# Mutants of a minibinder against a Bacillota DNA methylase

Target, a DNA methylase from Bacillota: MLKYYPQTIKEYEERIAGYENDVAFAEQHKPQGEDKFCPMTLKGVTYTEKADAGEMLLAICKDYPMSAATEIGSYRGFRIEIYYDTVNAHYCMNLCGKAKHKVDLGSDALGNLTRIENELSKLPARLEAAKTKKAETIAQLETAKEEIKKPFAFEDELKEKTERLNALNIELNLNEKDTSVMDTESEQTEEQPERKCASRER

Starting binder: SNDESREDLVDEMPSLMLKLETLLLGEEDEEFDNLAKSARIVKDNPNFPKKRIRKLIRDIRKYIKEVKRRKQ

Backbone model:
């Protein structure tokens, strides 16, 4: 039973729904002007200047205890959470809409704002990639359903033909198959559907 | 490839696991279950190190090759 396919499709469906919502959020509040900055709210204060928001964000990180993700404000409709990533040794921000969008923070105030905008700019492409992955997975499932049927449909006939071939090989004193034909699939995905069933062969 | 996003690496695993499940004809397999469990841990941990994700991807590909060899 192909259990992993339906689970994967469901996960892509959930991702698509979240990203559709969050792309719409980002479009409602587009950054404008030369700075390409929307007002950012941090700790109850709304910053209209990019440099001021960036410096406040650094200050919050310096003062932030190493604990669970903490809500500190909002930007372009997204709720802002901050936490320290002990594995990678830096602060992280989550931009929270329907889904969470992680931004790794550094020590440069304006650089962090650039990172935030770059993450939000990727959302439309990520939505389309998720749609493509879902469609590919559905098509793969249909192909896989046919692939797992082939061994059952041919099992008795294959056994009978294999026995006849073995008997003929003994009678004719032939070498078994030419083993000098190496498997050259290392650079190309193998897609020959009549290969023997892996679970039957083990 | 240093610039491969964590998200891109994580998204590579489902297609490999699906190919592996198909090669195993959807039958129970201990190594498949171990690899699937590891893949789940990676998906559930947004900070899982890229180096270890790359190792898991290599392990899945290695087992795919092993299962293909069994079929010959």
């Amino acid at each position: 039973m192909l259990k992993y396919y339906p689970q994967t499709i469901k996960e892509y469906e959930e991702r698509i729904a979240g990203y559709e919502n969050d792309v719409a959020f980002a479009e409602q509040h587009k950054p404008q002007g030369e700075d390409k900055f929307c007002p950012m709210t941090l700790k109850g204060v709304t910053y209209t200047e990019k440099a001021d928001a960036g410096e406040m964000l650094l200050a919050i990180c310096k003062d932030y205890p190493m604990s669970a993700a903490t809500e500190i404000g909002s930007y372009r409709g997204f709720r802002i959470e901050i936490y320290y990533d002990t594995v990678n040794a830096h602060y992280c921000m989550n931009l929270c809409g329907k889904a969470k969008h992680k931004v790794d923070l550094g020590s440069d105030a304006l650089g962090n704002l650039t990172r935030i905008e770059n993450e939000l700019s990727k959302l439309p492409a990520r939505l389309e990639a998720a749609k493509t992955k879902k469609a590919e997975t559905i098509a793969q499932l249909e192909t896989a359903k046919e692939e797992i049927k082939k061994p059952f449909a041919f099992e008795d006939e294959l056994k009978e033909k294999t026995e006849r071939l073995n008997a003929l090989n003994i009678e004719l004193n032939l070498n078994e198959k030419d083993t000098s034909v190496m498997d050259t699939e290392s650079e190309q995905t193998e897609e020959q559907p009549e290969r023997k069933c892996a679970s039957r062969e083990r | 490839s240093n610039d491969e996003s964590r998200e891109d690496l994580v998204d590579e695993m489902p297609s490999l696991m699906l190919k592996l499940e198909t090669l195993l004809l959807g039958e129970e397999d201990e190594e498949f279950d171990n690899l699937a469990k590891s893949a789940r841990i990676v998906k559930d941990n947004p900070n899982f190190p890229k180096k270890r994700i790359r190792k898991l991807i290599r392990d899945i590909r290695k087992y795919i090759k092993e299962v293909k060899r069994r079929k010959q």

All structures and outcomes here came from computation, and none was measured experimentally.

## Helix 1 and the loop after helix 2

The first mutant was p.Glu7Ala/p.Lys68Arg. Binder Glu7, in helix 1, had formed a salt bridge with target Arg126, while Lys68, in helix 3, had no lasting contact. Predicted affinity was about level, and the parent sequence stayed. The pose moved, and neither new residue held the target, suggesting that this salt bridge was dispensable.

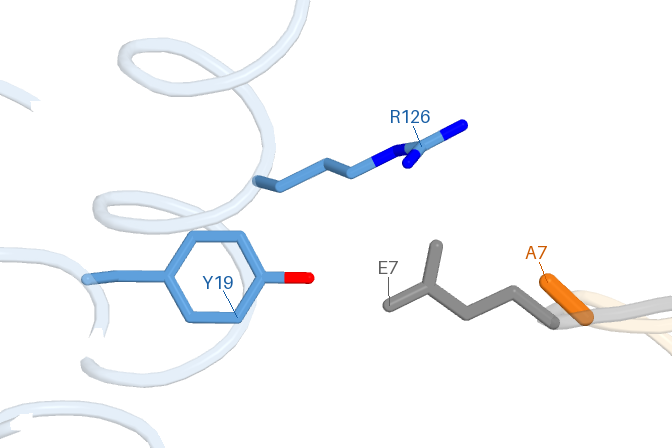
p.Glu7Ala near target Tyr19 and Arg126, with the old side chain gray, the new one orange and target residues blue. Throughout, dashed lines are the polar contacts of just the one model drawn; the text goes by what most predictions agree on, which may be fewer bonds.

Next, p.Glu7Asp/p.Ser15Asp shortened the acid facing target Arg126 and replaced a helix 1 serine that lacked a steady partner. Predicted affinity improved, and this became the parent sequence. In a shifted pose, Asp7 kept the salt bridge and Asp15 formed one with target Lys133. The added charge pair was a plausible cause, though neither mutation was tested alone.

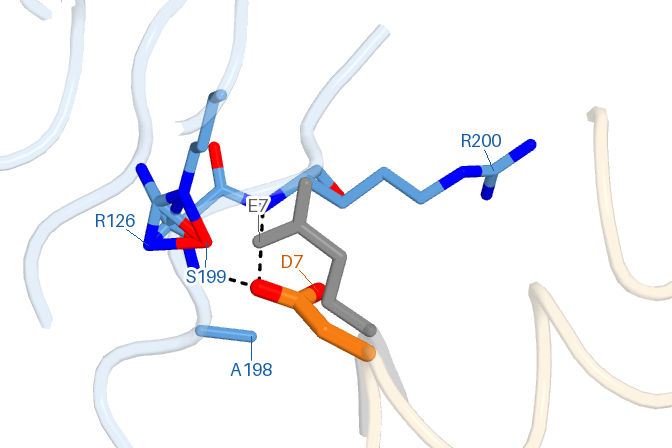
p.Glu7Asp with target Arg126, Ala198, Ser199 and Arg200, the old binder overlaid on the new pose.

In p.Pro14Asp/p.Asn47Asp, helix 1 lost a proline that had grazed target Tyr4, Thr8 and Tyr12. Loop residue Asn47 had hydrogen-bonded to target Tyr83 and Lys102 and rested against Asp85. The mutant gained predicted affinity and became the parent sequence.

Asp14 packed against target Tyr4 and hydrogen-bonded to it. Asp47 kept the Tyr83 bond and added a salt bridge to Lys102 and a backbone hydrogen bond with Asn88. As the pose moved, binder Asp11 engaged target Tyr12 and Lys133, while Asp7 left Arg126. The gains apparently outweighed placing Asp14 near target Glu11 and Asp47 near target Asp85. Removing proline may also have steadied the helix.

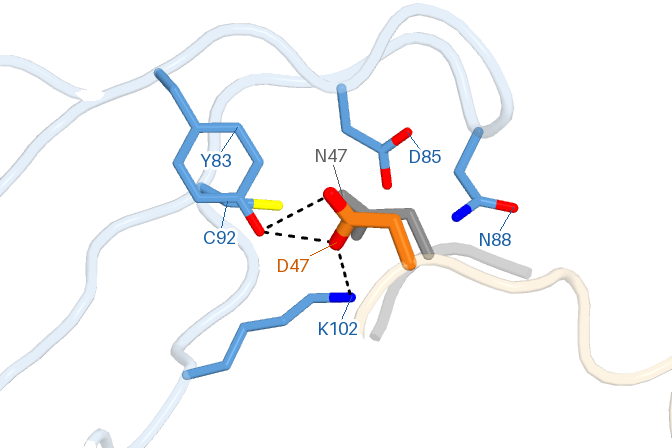
p.Asn47Asp among target Tyr83, Asp85, Asn88, Cys92 and Lys102.

## Around the target's N-terminal helix

The mutant p.Leu18Phe/p.Glu28Leu altered a helix 1 leucine lying against target Tyr4, Tyr5 and Thr8, and a loop glutamate that brushed Lys3. It was predicted to bind far less strongly and was dropped. Phe18 kept the leucine's partners and reached target Thr137, while Leu28 found none. Binder Asp11 lost its packing against target Tyr12, and Asp47 loosened from Asp85 and Asn88. The larger ring may have disturbed the fit elsewhere.

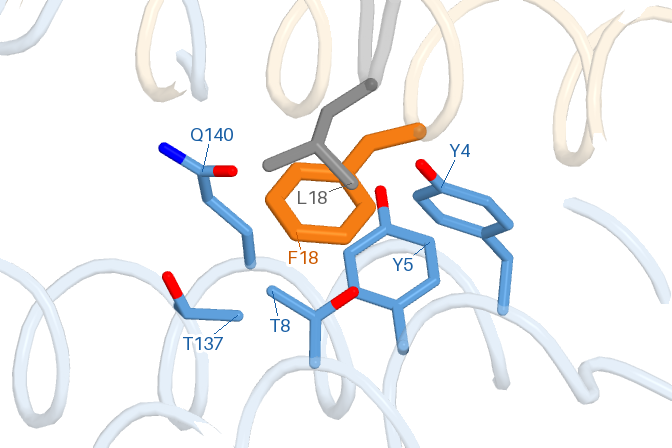
p.Leu18Phe with target Tyr4, Tyr5, Thr8, Thr137 and Gln140.

For p.Asp7Asn/p.Ala39Lys, the parent's Asp7 had been hydrogen-bonded to target Tyr19, and Ala39, in helix 2, had lightly touched Tyr4. The binder was now expected to bind much less readily, and the parent sequence stayed. No reliable pose emerged. Because an uncharged residue had been tolerated at position 7 earlier, crowding by Lys39 near Tyr4 seemed a possible cause.

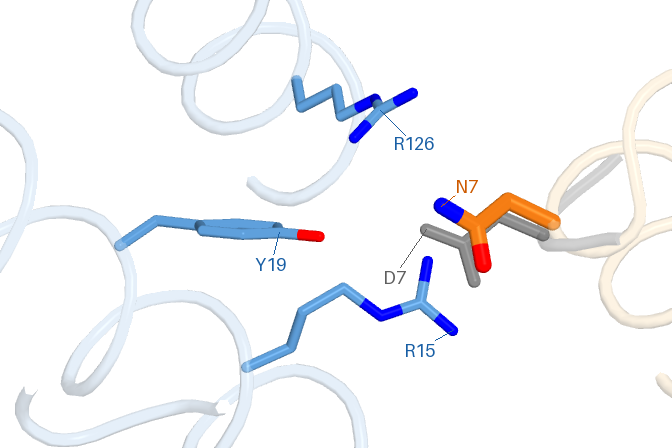
p.Asp7Asn overlaid on the parent's pose, with target Arg15, Tyr19 and Arg126.

The mutant p.Leu25Gly/p.Ser38Asp/p.Arg40Gln changed a loop leucine nestled against target Ile148 and Pro151. In helix 2, Ser38 had no steady partner and Arg40 had formed a salt bridge with target Glu11. Modelled binding was far looser, and the mutant was discarded. It could not be placed with confidence, perhaps because a hydrophobic anchor and a charge pair were removed together.

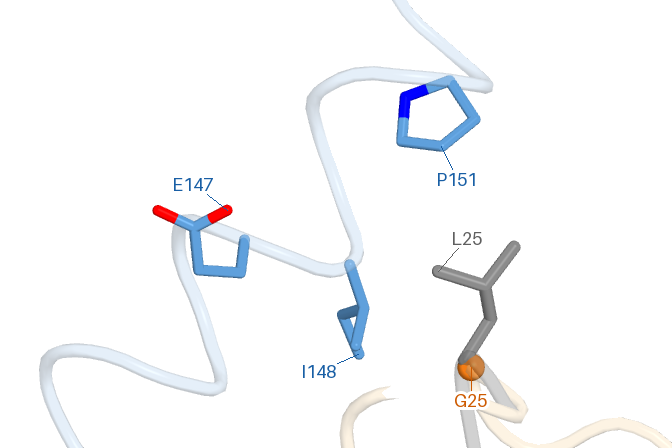
p.Leu25Gly overlaid on the parent's pose, with target Glu147, Ile148 and Pro151.

## The target's N-terminus and strands

In p.Glu21Leu/p.Asp47Thr, helix 1 lost a glutamate that had lain against target Leu2 and Tyr4 and hydrogen-bonded to the backbone of Lys3, Tyr4 and Tyr5. Asp47 had engaged target Tyr83, Asp85, Asn88 and Lys102. Predicted affinity went sharply down, so the parent sequence remained. No dependable pose was found. A carboxylate can cap exposed backbone NH groups at the start of a helix, which leucine cannot do, and threonine could not keep the Lys102 salt bridge. Either loss may have mattered.

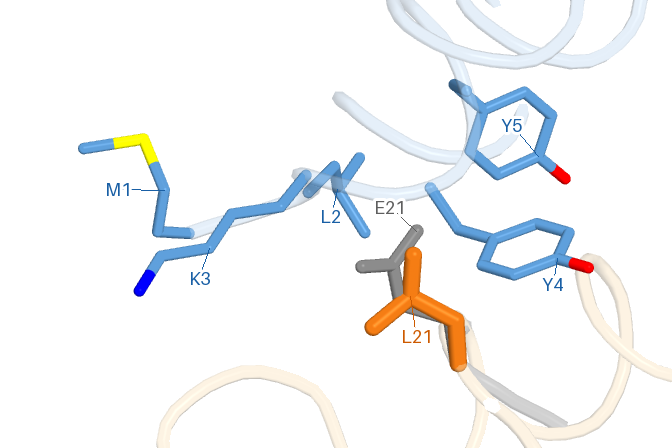
p.Glu21Leu overlaid on the parent's pose, with target Met1, Leu2, Lys3, Tyr4 and Tyr5.

Both mutations in p.Gly26Phe/p.Pro46Trp fell in loops. Gly26 had shared a backbone hydrogen bond with target Met1, and Pro46's backbone had bonded to Lys102. Computed affinity declined steeply, and neither mutation was kept. In a shifted pose, Phe26 lay against target Leu2 and Ile148, and Trp46 against Tyr83 and Asn94. Both backbone bonds vanished, as did binder Leu25's contact with Pro151 and Asp47's bond to Tyr83. Aromatic packing apparently could not replace the loop geometry that glycine and proline had allowed.

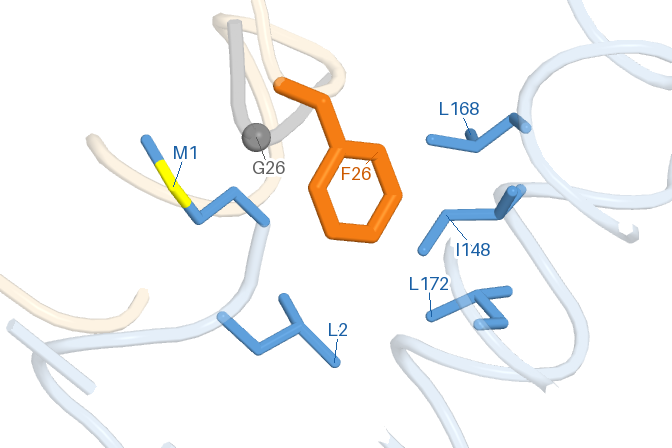
p.Gly26Phe with target Met1, Leu2, Ile148, Leu168 and Leu172, the old binder overlaid on the new pose.

## Target Tyr4 and nearby charges

The mutant p.Asp7Lys/p.Phe32Tyr/p.Arg40Leu changed the hydrogen-bond partner of target Tyr19, a helix 2 ring packed against Tyr4, and the arginine paired with Glu11. It lost predicted affinity and was set aside. The pose moved, with Lys7 against the like-charged target Arg126, Tyr32 only skimming Tyr4, and Leu40 grazing Gln7. Binder Asp3 and Glu4 gained salt bridges to target Lys102 and Arg126, respectively. These seemingly did not offset the loss of the Glu11 pairing, binder Asp11's contacts with Tyr12 and Arg15, and Leu18's with Thr8.

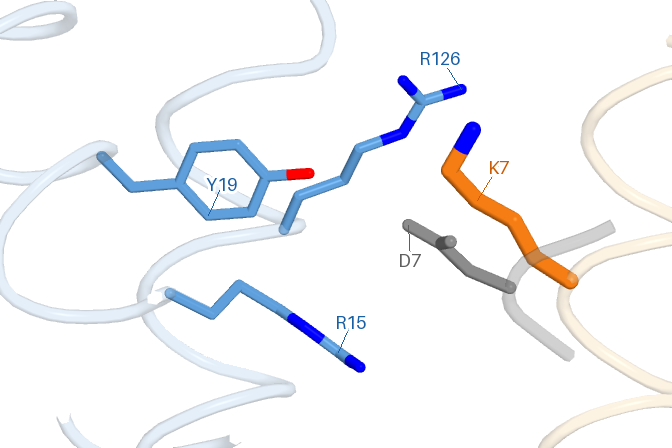
p.Asp7Lys with target Arg15, Tyr19 and Arg126.

Next, p.Asp14Glu/p.Met17Phe enlarged two helix 1 residues that had packed against target Tyr4, Asp14 also hydrogen-bonding to it. Predicted binding was weaker, and the parent sequence stayed. Both new residues still met Tyr4, and Glu14 added a hydrogen bond to target Thr8 while remaining near Glu11. However, binder Lys43 lost its bond to Tyr4 and its packing against Glu11, suggesting that extra bulk had displaced it.

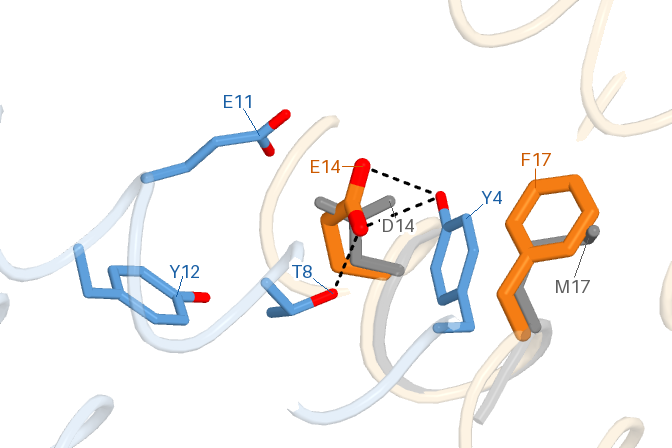
p.Asp14Glu/p.Met17Phe with target Tyr4, Thr8, Glu11 and Tyr12.

## Polar contacts across the interface

The mutant p.Glu21Lys/p.Pro46Glu/p.Asp47Val replaced the acid capping the target's N-terminal helix and both loop residues that had held target Lys102. It was expected to bind much less readily and was dropped. Its position on the target was uncertain. Lysine cannot accept backbone hydrogen bonds through its side chain, and valine cannot pair with Lys102. This resembled the earlier change at positions 21 and 47, and again their effects could not be separated.

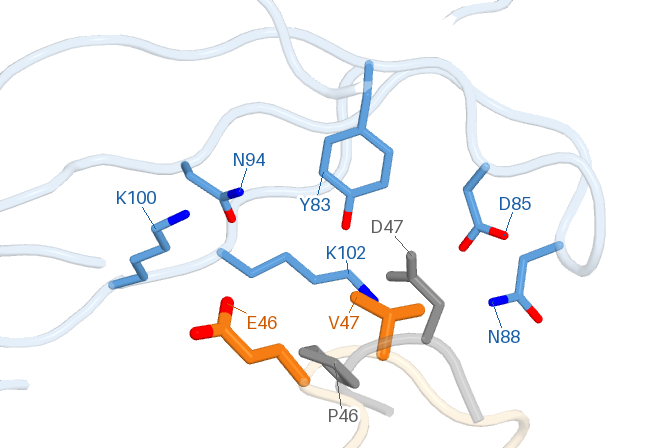
p.Pro46Glu/p.Asp47Val overlaid on the parent's pose, with target Tyr83, Asp85, Asn88, Asn94, Lys100 and Lys102.

In p.Thr22Met/p.Lys43Leu, the helix 1 threonine had hydrogen-bonded to target Tyr5 and touched Ala144 and Glu147. The helix 2 lysine had bonded to Tyr4 and formed a salt bridge with Glu11. Modelled binding was far looser, leaving the parent sequence in place. No trustworthy pose resulted, plausibly because nonpolar side chains could supply none of those polar bonds.

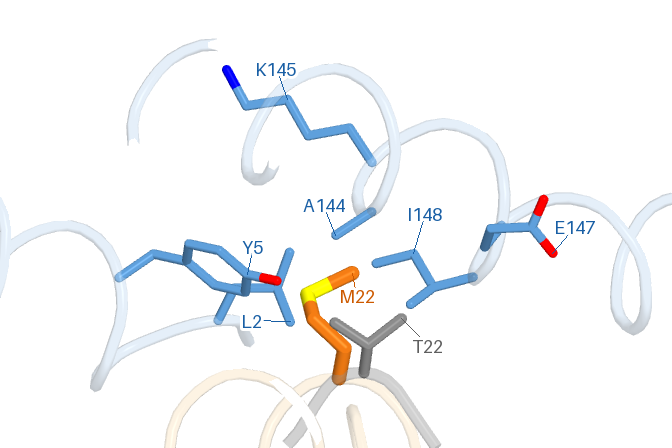
p.Thr22Met overlaid on the parent's pose, with target Leu2, Tyr5, Ala144, Lys145, Glu147 and Ile148.

The mutant p.Asp7Glu/p.Ala36Glu/p.Lys51Ser lengthened the acid bonded to target Tyr19, replaced a helix 2 alanine resting against Tyr4, and changed a helix 3 lysine with no steady contact. Predicted affinity went up, and this became the parent sequence. Glu7 kept the Tyr19 bond, packed against Tyr19 and Arg15, and formed a salt bridge with Arg15. Glu36 stayed against Tyr4 while pairing with target Lys3, and Ser51 remained unengaged. The longer acids probably helped by reaching basic residues without giving up existing contacts, though their shares were unknown.

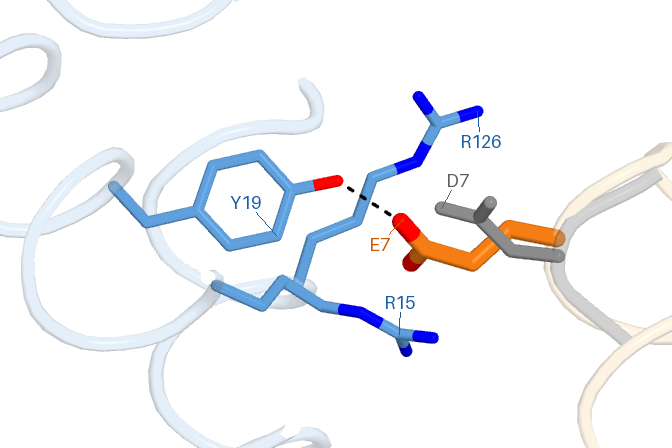
p.Asp7Glu with target Arg15, Tyr19 and Arg126.

## The loop after helix 1 and its flanks

In p.Glu27Met/p.Phe32Leu, the loop glutamate had only brushed target Lys196, while the helix 2 ring had packed against Tyr4. Computed affinity declined greatly, and the mutant was not kept. It had no reliable pose. Leucine may have covered Tyr4 less well, consistent with the weakened contact seen with Tyr32, although Met27 could also have contributed.

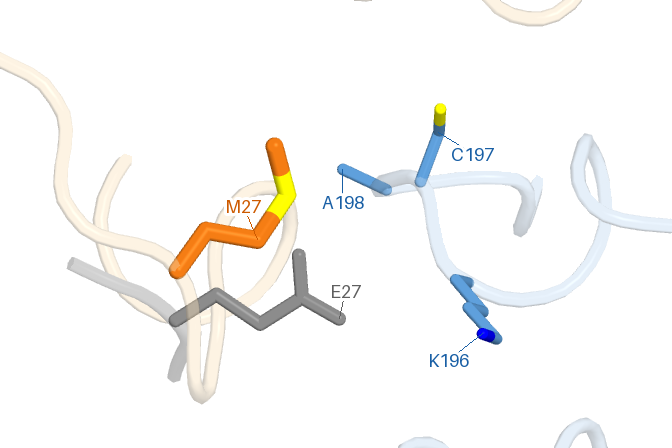
p.Glu27Met overlaid on the parent's pose, with target Lys196, Cys197 and Ala198.

For p.Thr22Leu/p.Leu25Pro, Thr22 had bonded to target Tyr5 and touched Ala144, and Leu25 had packed against Ile148 and Pro151. Much predicted affinity was lost, and the parent sequence stayed. Leu22 lay against target Leu2, Tyr5 and Ala144 without the hydrogen bond, and Pro25 made no lasting contact. Binder Asp14 reached target Thr8, but Asp11 let go of Tyr12. As with Met22 and Gly25, losing the hydroxyl or the leucine anchor was the likely cost.

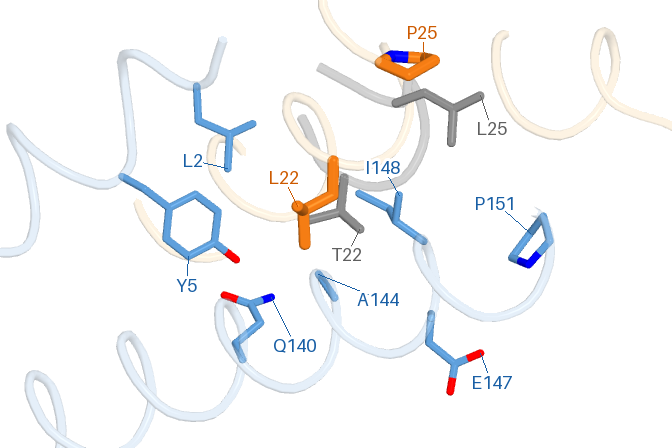
p.Thr22Leu/p.Leu25Pro with target Leu2, Tyr5, Gln140, Ala144, Glu147, Ile148 and Pro151.

## What the target favors

The best design carried p.Pro14Asp/p.Ser15Asp/p.Ala36Glu/p.Asn47Asp/p.Lys51Ser, with position 7 back at glutamate. Its interface was modelled with confidence, and it was predicted to bind far better than the starting binder.

Final binder: SNDESREDLVDEMDDLMLKLETLLLGEEDEEFDNLEKSARIVKDNPDFPKSRIRKLIRDIRKYIKEVKRRKQ

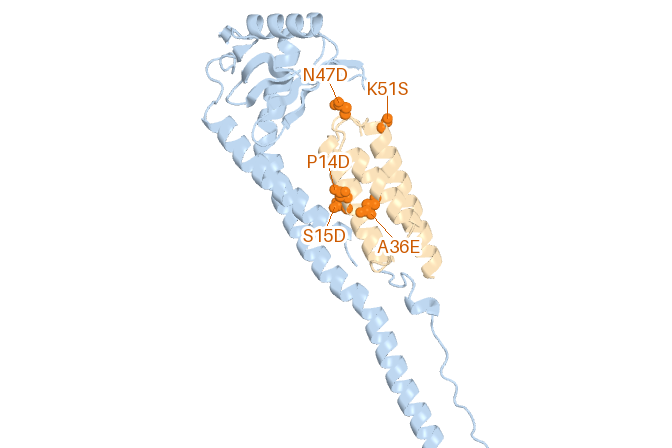
The final complex, with the target pale blue, the binder pale orange and side chains differing from the start as orange spheres.

The predictions favored a close fit around target Tyr4, supplied by binder Asp14, Met17, Leu18, Glu21, Phe32, Glu36 and Lys43. Beside it, they favored an acid at 21 to cap the target helix, a small hydroxyl side chain at 22 for Tyr5, and leucine at 25 for Ile148 and Pro151.

They also favored matched charges: binder acids at 7 and 11 for target Arg15, at 15 for Lys133, at 33 and 36 for Lys3, and at 47 for Lys102, with basic residues at 40 and 43 for Glu11.

Since mutations always came in groups, the cautions applied to combinations. The predictions argued against extra bulk at binder positions 14, 17 and 18, aromatic replacements for Gly26 and Pro46, and trading hydrogen bonds or salt bridges for hydrophobic packing.